The site on this ABM domain-containing protein from Burkholderiales poses a mixed chemical problem. Acidic and basic side chains crowd together along a helix and the loop after it, while neighbouring helices and strands present aromatic and aliphatic groups. The binder, a nanobody (VHH), faces both kinds of surface with its loops CDR1, CDR2 and CDR3.

Target sequence: MIRVIYRWRVDPERAEEFAAAWREVTRHIQQACPDARGSVLLKSQLDAHVYLAVARWDSIDAWRDSREAEDLVPAPLVERMRAAAGGPASYEIFDELPDWAPH

Starting nanobody: QVQLVESGGGLVQAGGSLRLSCAASGYIFDIVGMGWFRQAPGKEREGVAAMTTFRGKTLYADSVKGRFTISRDKGKNTVYLQMDSLKPEDTATYYCAARLDFLVSPGGYQWGQGTQVTVSS

All structures and outcomes described here are computed predictions, not experimental measurements. Residues are numbered sequentially along each chain rather than by an antibody scheme. Every mutation is in the nanobody, and each variant is built on and compared with the current lead, initially the starting design.

## Variant 1: F102T and V104A

In CDR3, F102 rests against target V73 and V78, while V104 only grazes target R82 and P88. Shrinking both is expected to reduce affinity, so the starting design stays. No reliable binding pose emerges. Loss of the phenylalanine's hydrophobic contact is a plausible cause, though V104A may contribute.

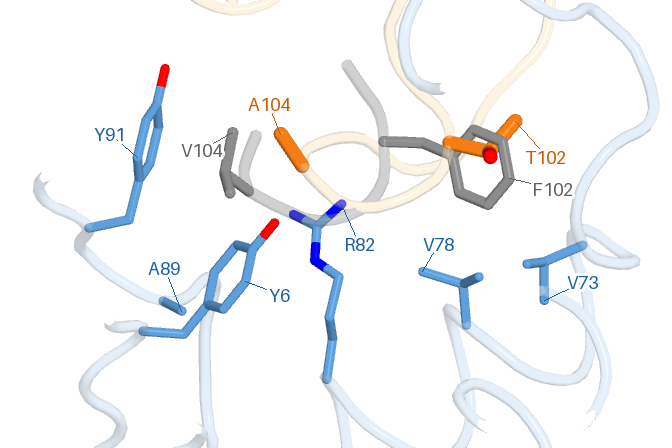
F102T and V104A near target Y6, V73, V78 and R82, with old side chains in gray, new ones in orange and target residues in blue. In every panel, a dashed line is a polar contact in that particular model; the text counts only contacts that most of the models share.

## Variant 2: F54D and S105T

F54 in CDR2 lies against target R64 and E68 and makes a backbone hydrogen bond to E68; S105 in CDR3 brushes target R82. The expected effect is reduced affinity, and the pair is dropped. The new contacts are uncertain, but aspartate would remove packing surface and bring negative charge close to target E68.

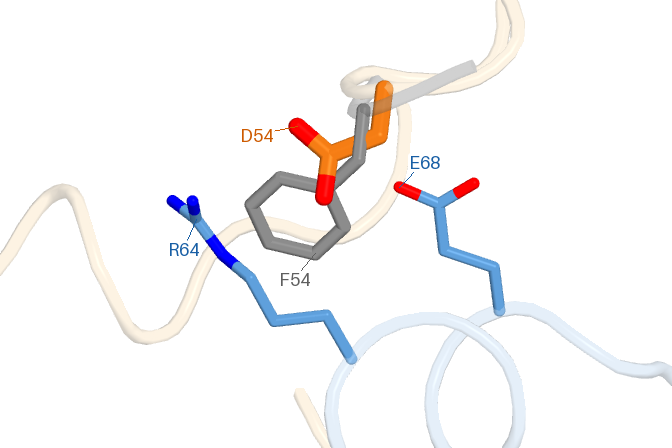
F54D beside target R64 and E68.

## Variant 3: R99S and S105Y

R99 in CDR3 contacts target E68 and E70, hydrogen bonding to the backbone of the first and forming a salt bridge with the second. S105 has only its marginal contact with target R82. This variant is also expected to reduce affinity and cannot be placed with confidence. The cause could be the much shorter side chain at 99, the bulkier one at 105, or both.

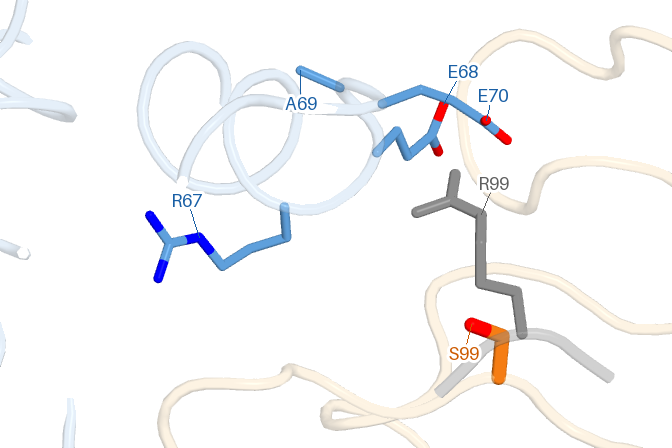
R99S beside target R67, E68, A69 and E70.

## Variant 4: R99H and L103Y

Histidine replaces the arginine that engages target E68 and E70, and tyrosine replaces CDR3 L103, which lightly touches target V25, R67, V78, M81 and R82. Together they are expected to reduce affinity, leaving the current lead unchanged. The pose is unresolved. A large ring bearing a hydroxyl may suit the mostly nonpolar surroundings of 103 poorly, but its effect is not isolated.

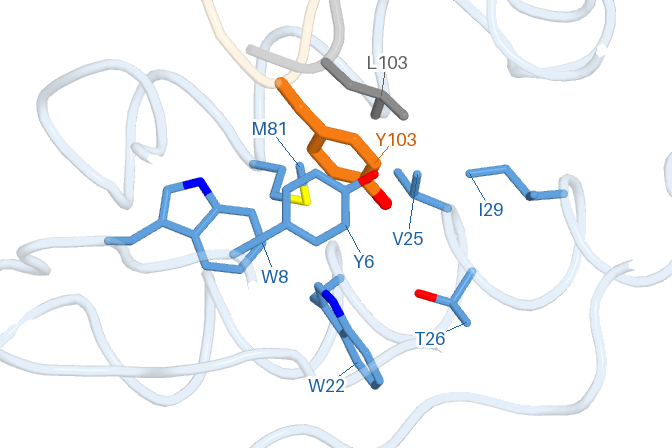
L103Y among target Y6, W8, W22, V25 and M81.

## Variant 5: F54M and R99M

Methionine replaces both F54, which leans on target R64 and E68, and R99, the partner of target E68 and E70. The combination is expected to enhance affinity and becomes the current lead.

The pose shifts. M54 keeps the backbone bond to target E68 and spreads over D61, R64, D65 and E68, while M99 has no stable contact. Nanobody F29 gains packing against target I60 and R64 and a backbone bond to R67. Nanobody T52 loses its bond to target E68, and F102 leaves target V73. The broader contact along the helix may outweigh these losses, and the salt bridge from 99 appears dispensable.

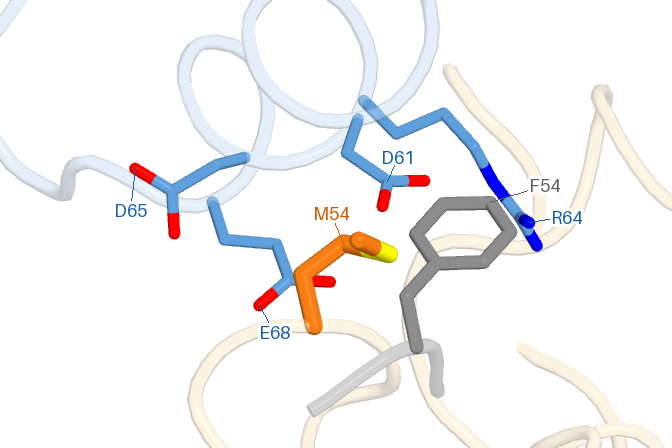
F54M against target D61, R64, D65 and E68.

## Variant 6: R55H and V104F

R55 in CDR2 lies across target D65, E68 and A69, with a salt bridge to D65 and a backbone bond to E68. V104 now sits against target strand residues Y6 and Y91. These mutations are expected to reduce affinity sharply and are not kept. With no dependable pose, crowding of the tyrosines by phenylalanine is one possible explanation, and a poor fit of histidine is another.

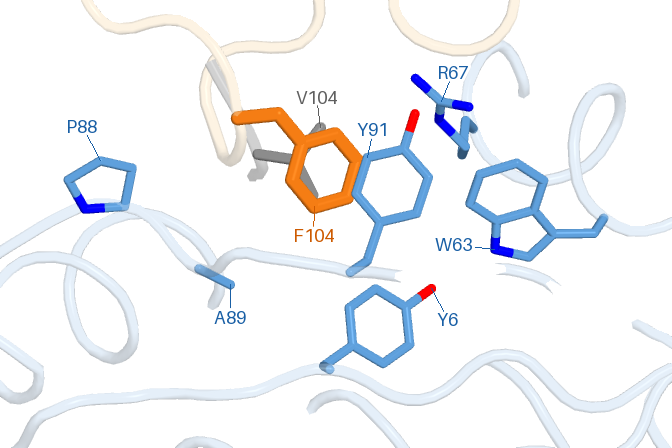
V104F near target Y6, W63, A89 and Y91.

## Variant 7: R55L and G107V

Leucine removes the charge that pairs R55 with target D65, and valine replaces CDR3 G107, which scarcely reaches target R82. Enhanced affinity is expected, and both mutations pass into the current lead.

L55 still contacts target D65 and E68 and retains the backbone bond to E68. V107 makes no lasting contact, but nanobody L103 gains packing against target V78. Leucine seems to cover the helix adequately without a salt bridge, and valine might restrain CDR3, though their contributions cannot be separated.

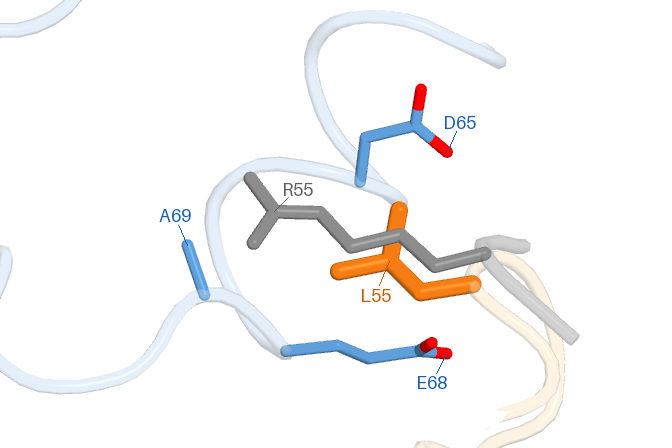
R55L beside target D65, E68 and A69.

## Variant 8: L55K and S105L

L55 covers target D65 and E68, and S105 now makes a backbone hydrogen bond to target R82. The pair is expected to reduce affinity greatly, so the current lead stands. No trustworthy pose is available. Lysine's charge should suit its acidic neighbours, so charge does not explain the result; leucine at 105 might disturb the loop near target R82.

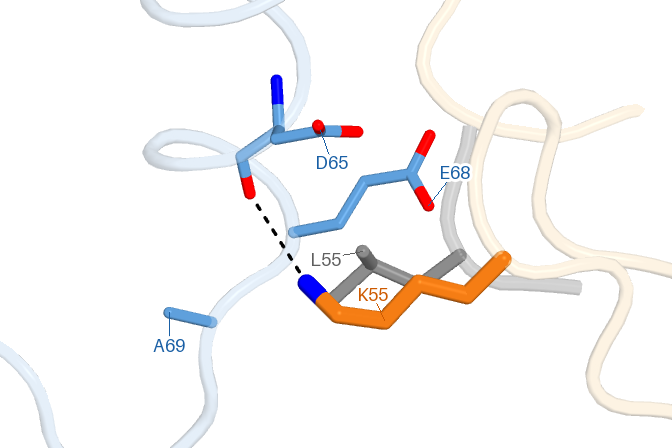
L55K beside target D65, E68 and A69.

## Variant 9: M54F and L103I

M54, which spans target D61, R64, D65 and E68, reverts to phenylalanine. Isoleucine replaces L103, which contacts target V78 and M81 and pairs backbone to backbone with A89. Affinity is expected to be much reduced, and the variant is set aside. Its pose is uncertain. Both side chains stay hydrophobic, which suggests a problem of shape in this particular background.

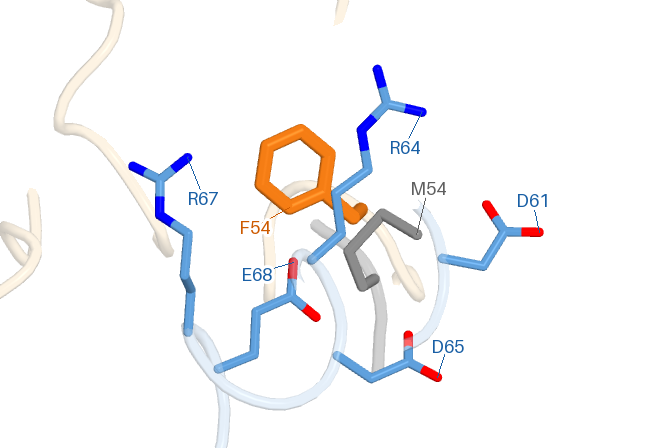
M54F near target D61, R64, D65 and E68.

## Variant 10: G33R and M54F

G33 in CDR1, which has no regular target contact, becomes arginine, alongside the same reversion of M54 on the charged helix. This combination is expected to reduce affinity strongly and is not adopted.

R33 forms a salt bridge with target E70 and bonds to the backbone of E68, but the pose moves. The packing of F54 narrows to target R64 and E68, and nanobody F29 loses its contacts with target I60, R64 and R67. The new polar links, including nanobody K57 to target D65, apparently fail to compensate.

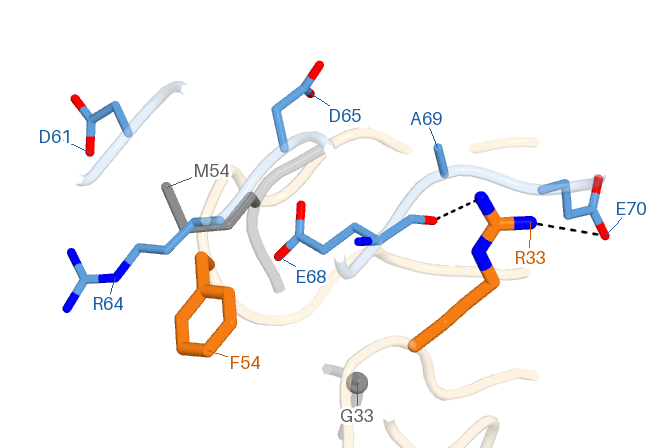
M54F and G33R near target D61, R64, D65, E68 and E70.

## Variant 11: M54F and F102L

The helix contact M54 is mutated together with F102, which now touches target V78, E79 and R82. The result is expected to reduce affinity, and the current lead is retained. L102 keeps a backbone bond to target R82 but loses the ring's packing, while F54 again covers only target R64 and E68. Thinner packing from both loops is a likely reason, despite a new salt bridge from nanobody D30 to target R67.

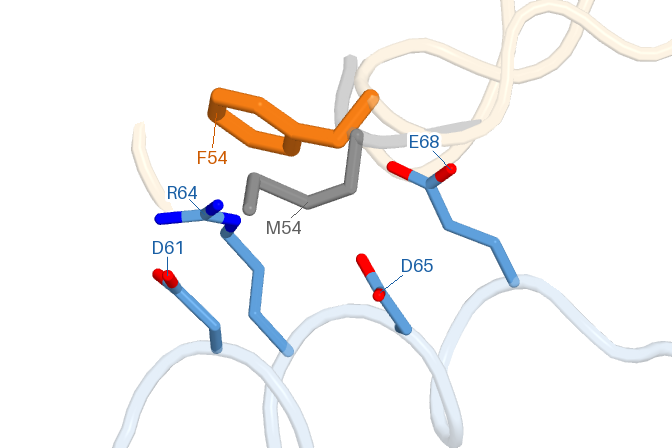
M54F alongside target D61, R64, D65 and E68.

## Variant 12: T53K and V104W

T53 in CDR2 makes a backbone bond to target E68, and V104 rests on target Y6 and Y91. A large reduction in affinity is expected, and neither mutation is kept. The complex is not modelled reliably. As in variant 6, an aromatic residue at 104 may be too bulky, although lysine could also unsettle CDR2.

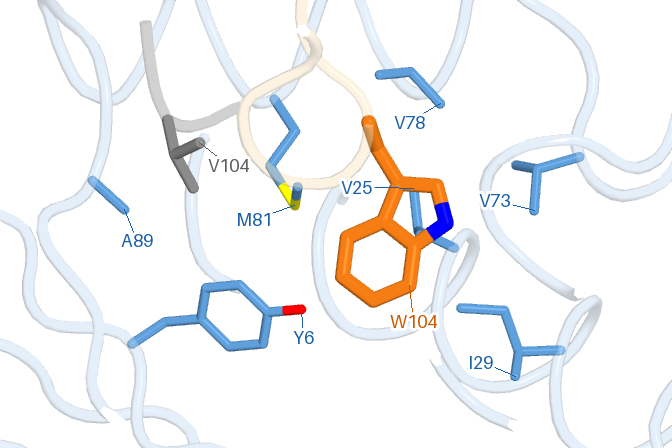
V104W laid onto the earlier design's pose, near target Y6, V25, V78, M81 and A89.

## Variant 13: I31P and L103E

I31 in CDR1 skims target R64 and R67, while L103 lies against target V78 and M81. Replacing them is expected to reduce affinity severely, so the current lead holds. There is no firm pose to inspect, but burying a carboxylate among nonpolar groups is generally costly, and proline could distort CDR1.

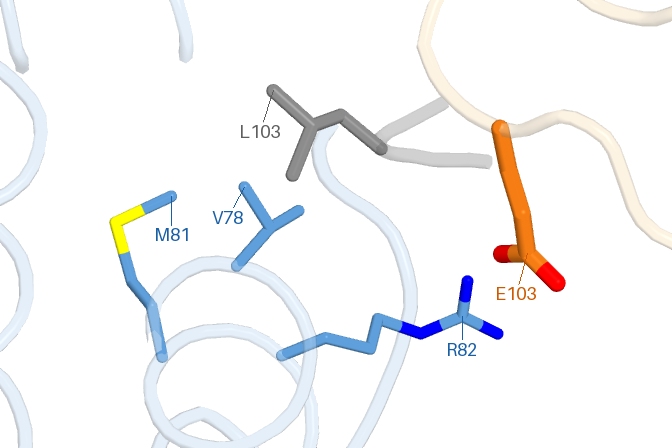
L103E laid onto the earlier design's pose, beside target V78, M81 and R82.

## Variant 14: D30E and I31L

D30 in CDR1 hydrogen bonds to target Y91 through both backbone and side chain, and I31 sits at the edge of target R64 and R67. These conservative mutations are expected to reduce affinity substantially and are discarded. The new contacts are unknown. Glutamate's extra length may spoil the bonding geometry, or leucine's different branching may alter the loop.

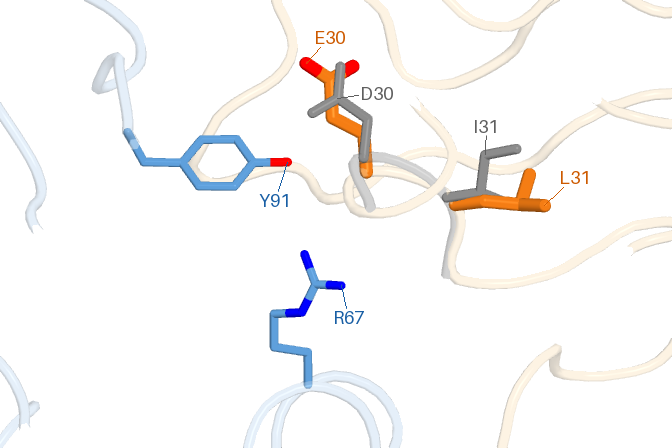
D30E and I31L near target R67 and Y91.

## Variant 15: T53V and M54D

T53 and M54 both make backbone bonds to target E68, and M54 also covers target D61, R64 and D65. This pair is expected to reduce affinity by a wide margin and is not carried forward. No convincing pose results. As in variant 2, repulsion between aspartate and the helix's acidic residues is plausible, with the effect of T53V unknown.

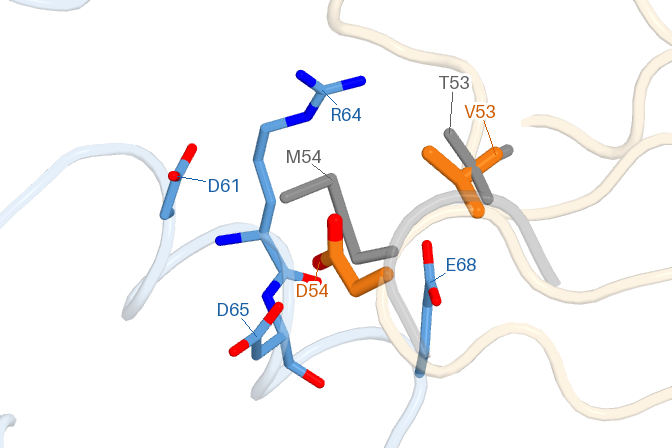
M54D and T53V laid onto the earlier design's pose, by target D61, R64, D65 and E68.

## Variant 16: G33R, M54F, L55R and L103I

G33 has no stable partner, M54 and L55 cover the helix around target D65 and E68, and L103 engages target V78, M81 and A89. Mutating all four is expected to enhance affinity, and this variant becomes the current lead.

R33 and R55 form salt bridges with target E70 and D65 respectively. F54 lies on target D61, R64 and D65, and I103 reaches the target's aromatic cluster of Y6, W8 and W22. Nanobody T52 regains its bond to target E68, and D101 and F102 gain packing on target R67 and V25 respectively. In exchange, nanobody F29 leaves target I60 and R64, and D30 loses its backbone bond to target Y91.

Three of these mutations appear in the unfavorable variants 9 and 10, so their value seems to depend on context. Salt bridges and aromatic contacts together may support an arrangement that the partial sets cannot.

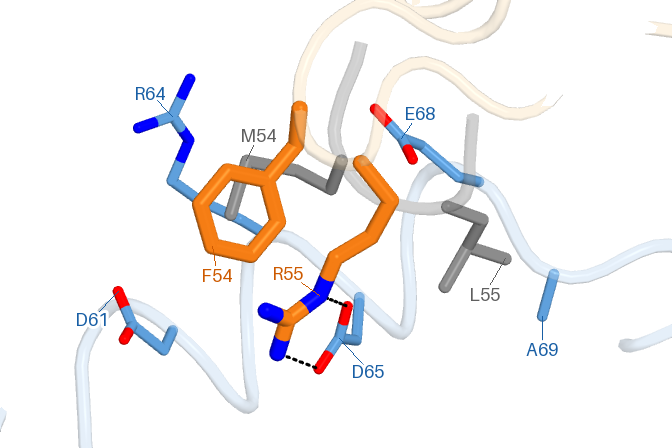
M54F and L55R against target D61, R64, D65, E68 and A69.

## Variant 17: Y27I and V107A

Y27 in CDR1 has no persistent target contact, and V107 just reaches target R82. The mutations are expected to reduce affinity, so the current lead remains. Neither position changes its own contacts, but nanobody V104 loses its backbone pairing with target A89 as F102 gains a backbone bond to target R82. This suggests an indirect effect on loop shape.

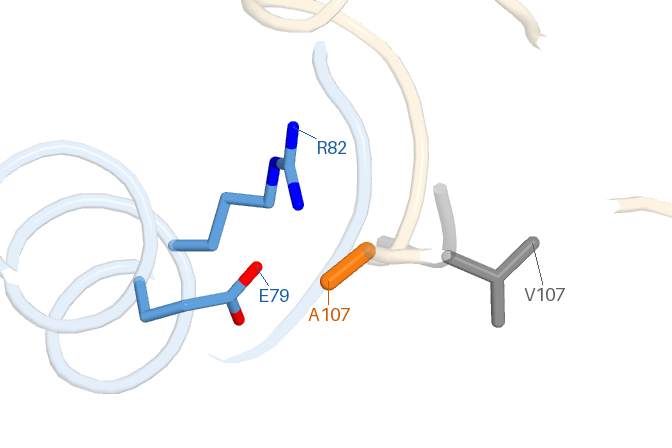
V107A near target E79 and R82.

## Variant 18: V32Y and V107D

V32 in CDR1 presses against target R67, while V107 lies at the rim by target R82. Markedly reduced affinity is expected, and the pair is dropped. Y32 only grazes target R67 and E68, and D107 finds no steady partner. Nanobody I103 gains backbone pairing with target A89, but R33, F102 and V104 lose their respective contacts with target E70, V73 and Y6. Both loops probably sit less well.

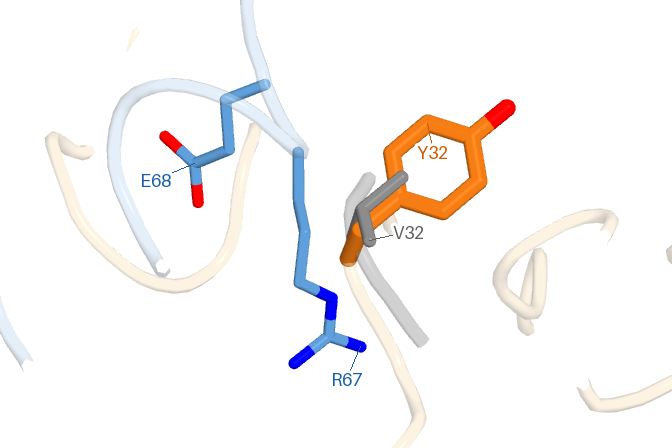
V32Y beside target R67 and E68.

## Variant 19: F102W and V104F

F102 nestles against target V25, V73 and V78, and V104 contacts target Y6, A89 and Y91. Enlarging both is expected to reduce affinity heavily, leaving the current lead in place. W102 keeps target V78 and adds a backbone bond to R82, but loses V25 and V73. F104 retains backbone pairing with target A89 and now packs against Y6, W8 and M81, giving up Y91. The larger rings seem to displace well-matched contacts.

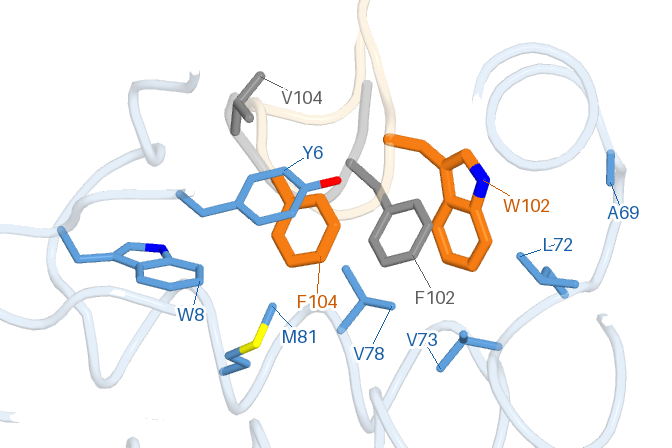
F102W and V104F among target Y6, W8, V73, V78 and M81.

## The final design and what the site favors

The best design overall is variant 16, which is expected to enhance affinity greatly over the start. Its net mutations are G33R, R99M, L103I and G107V, with positions 54 and 55 back at their starting residues.

Final nanobody: QVQLVESGGGLVQAGGSLRLSCAASGYIFDIVRMGWFRQAPGKEREGVAAMTTFRGKTLYADSVKGRFTISRDKGKNTVYLQMDSLKPEDTATYYCAAMLDFIVSPVGYQWGQGTQVTVSS

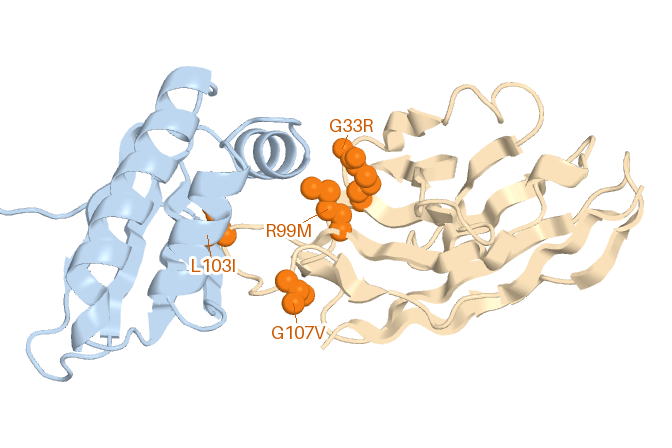
The final complex, with the target in pale blue, the nanobody in pale orange and side chains that differ from the start as orange spheres.

On the charged surface, the predictions favor a CDR2 that holds target E68 through the T52 side chain and backbone bonds from positions 53 to 55. Position 54 suits a sizeable nonpolar residue, methionine or phenylalanine depending on the rest of the design. Nanobody R33, R55 and D101 complement target E70, D65 and R67 respectively. A salt bridge alone is a poor guide, however: variants 5 and 7 improve while losing one.

On the nonpolar surface, the predictions favor closely fitted hydrophobic residues in CDR3: phenylalanine at 102 against target V25, V73 and V78, isoleucine at 103 against target Y6, W8 and W22, and a compact valine at 104 that pairs its backbone with target A89. In CDR1, F29 covers target W63, Y91 and I93, D30 bonds to target Y91, and V32 rests on target R67.

The predictions disfavor variants with acids at 54 or 103, aromatic bulk at 32 or 104, or any of the tested replacements for F102. Each of these comes with a second mutation, so the individual warnings are inferences. They favor judging positions 33, 54, 55 and 103 as a set, because mutations that fare poorly in pairs can be favorable in a fuller combination.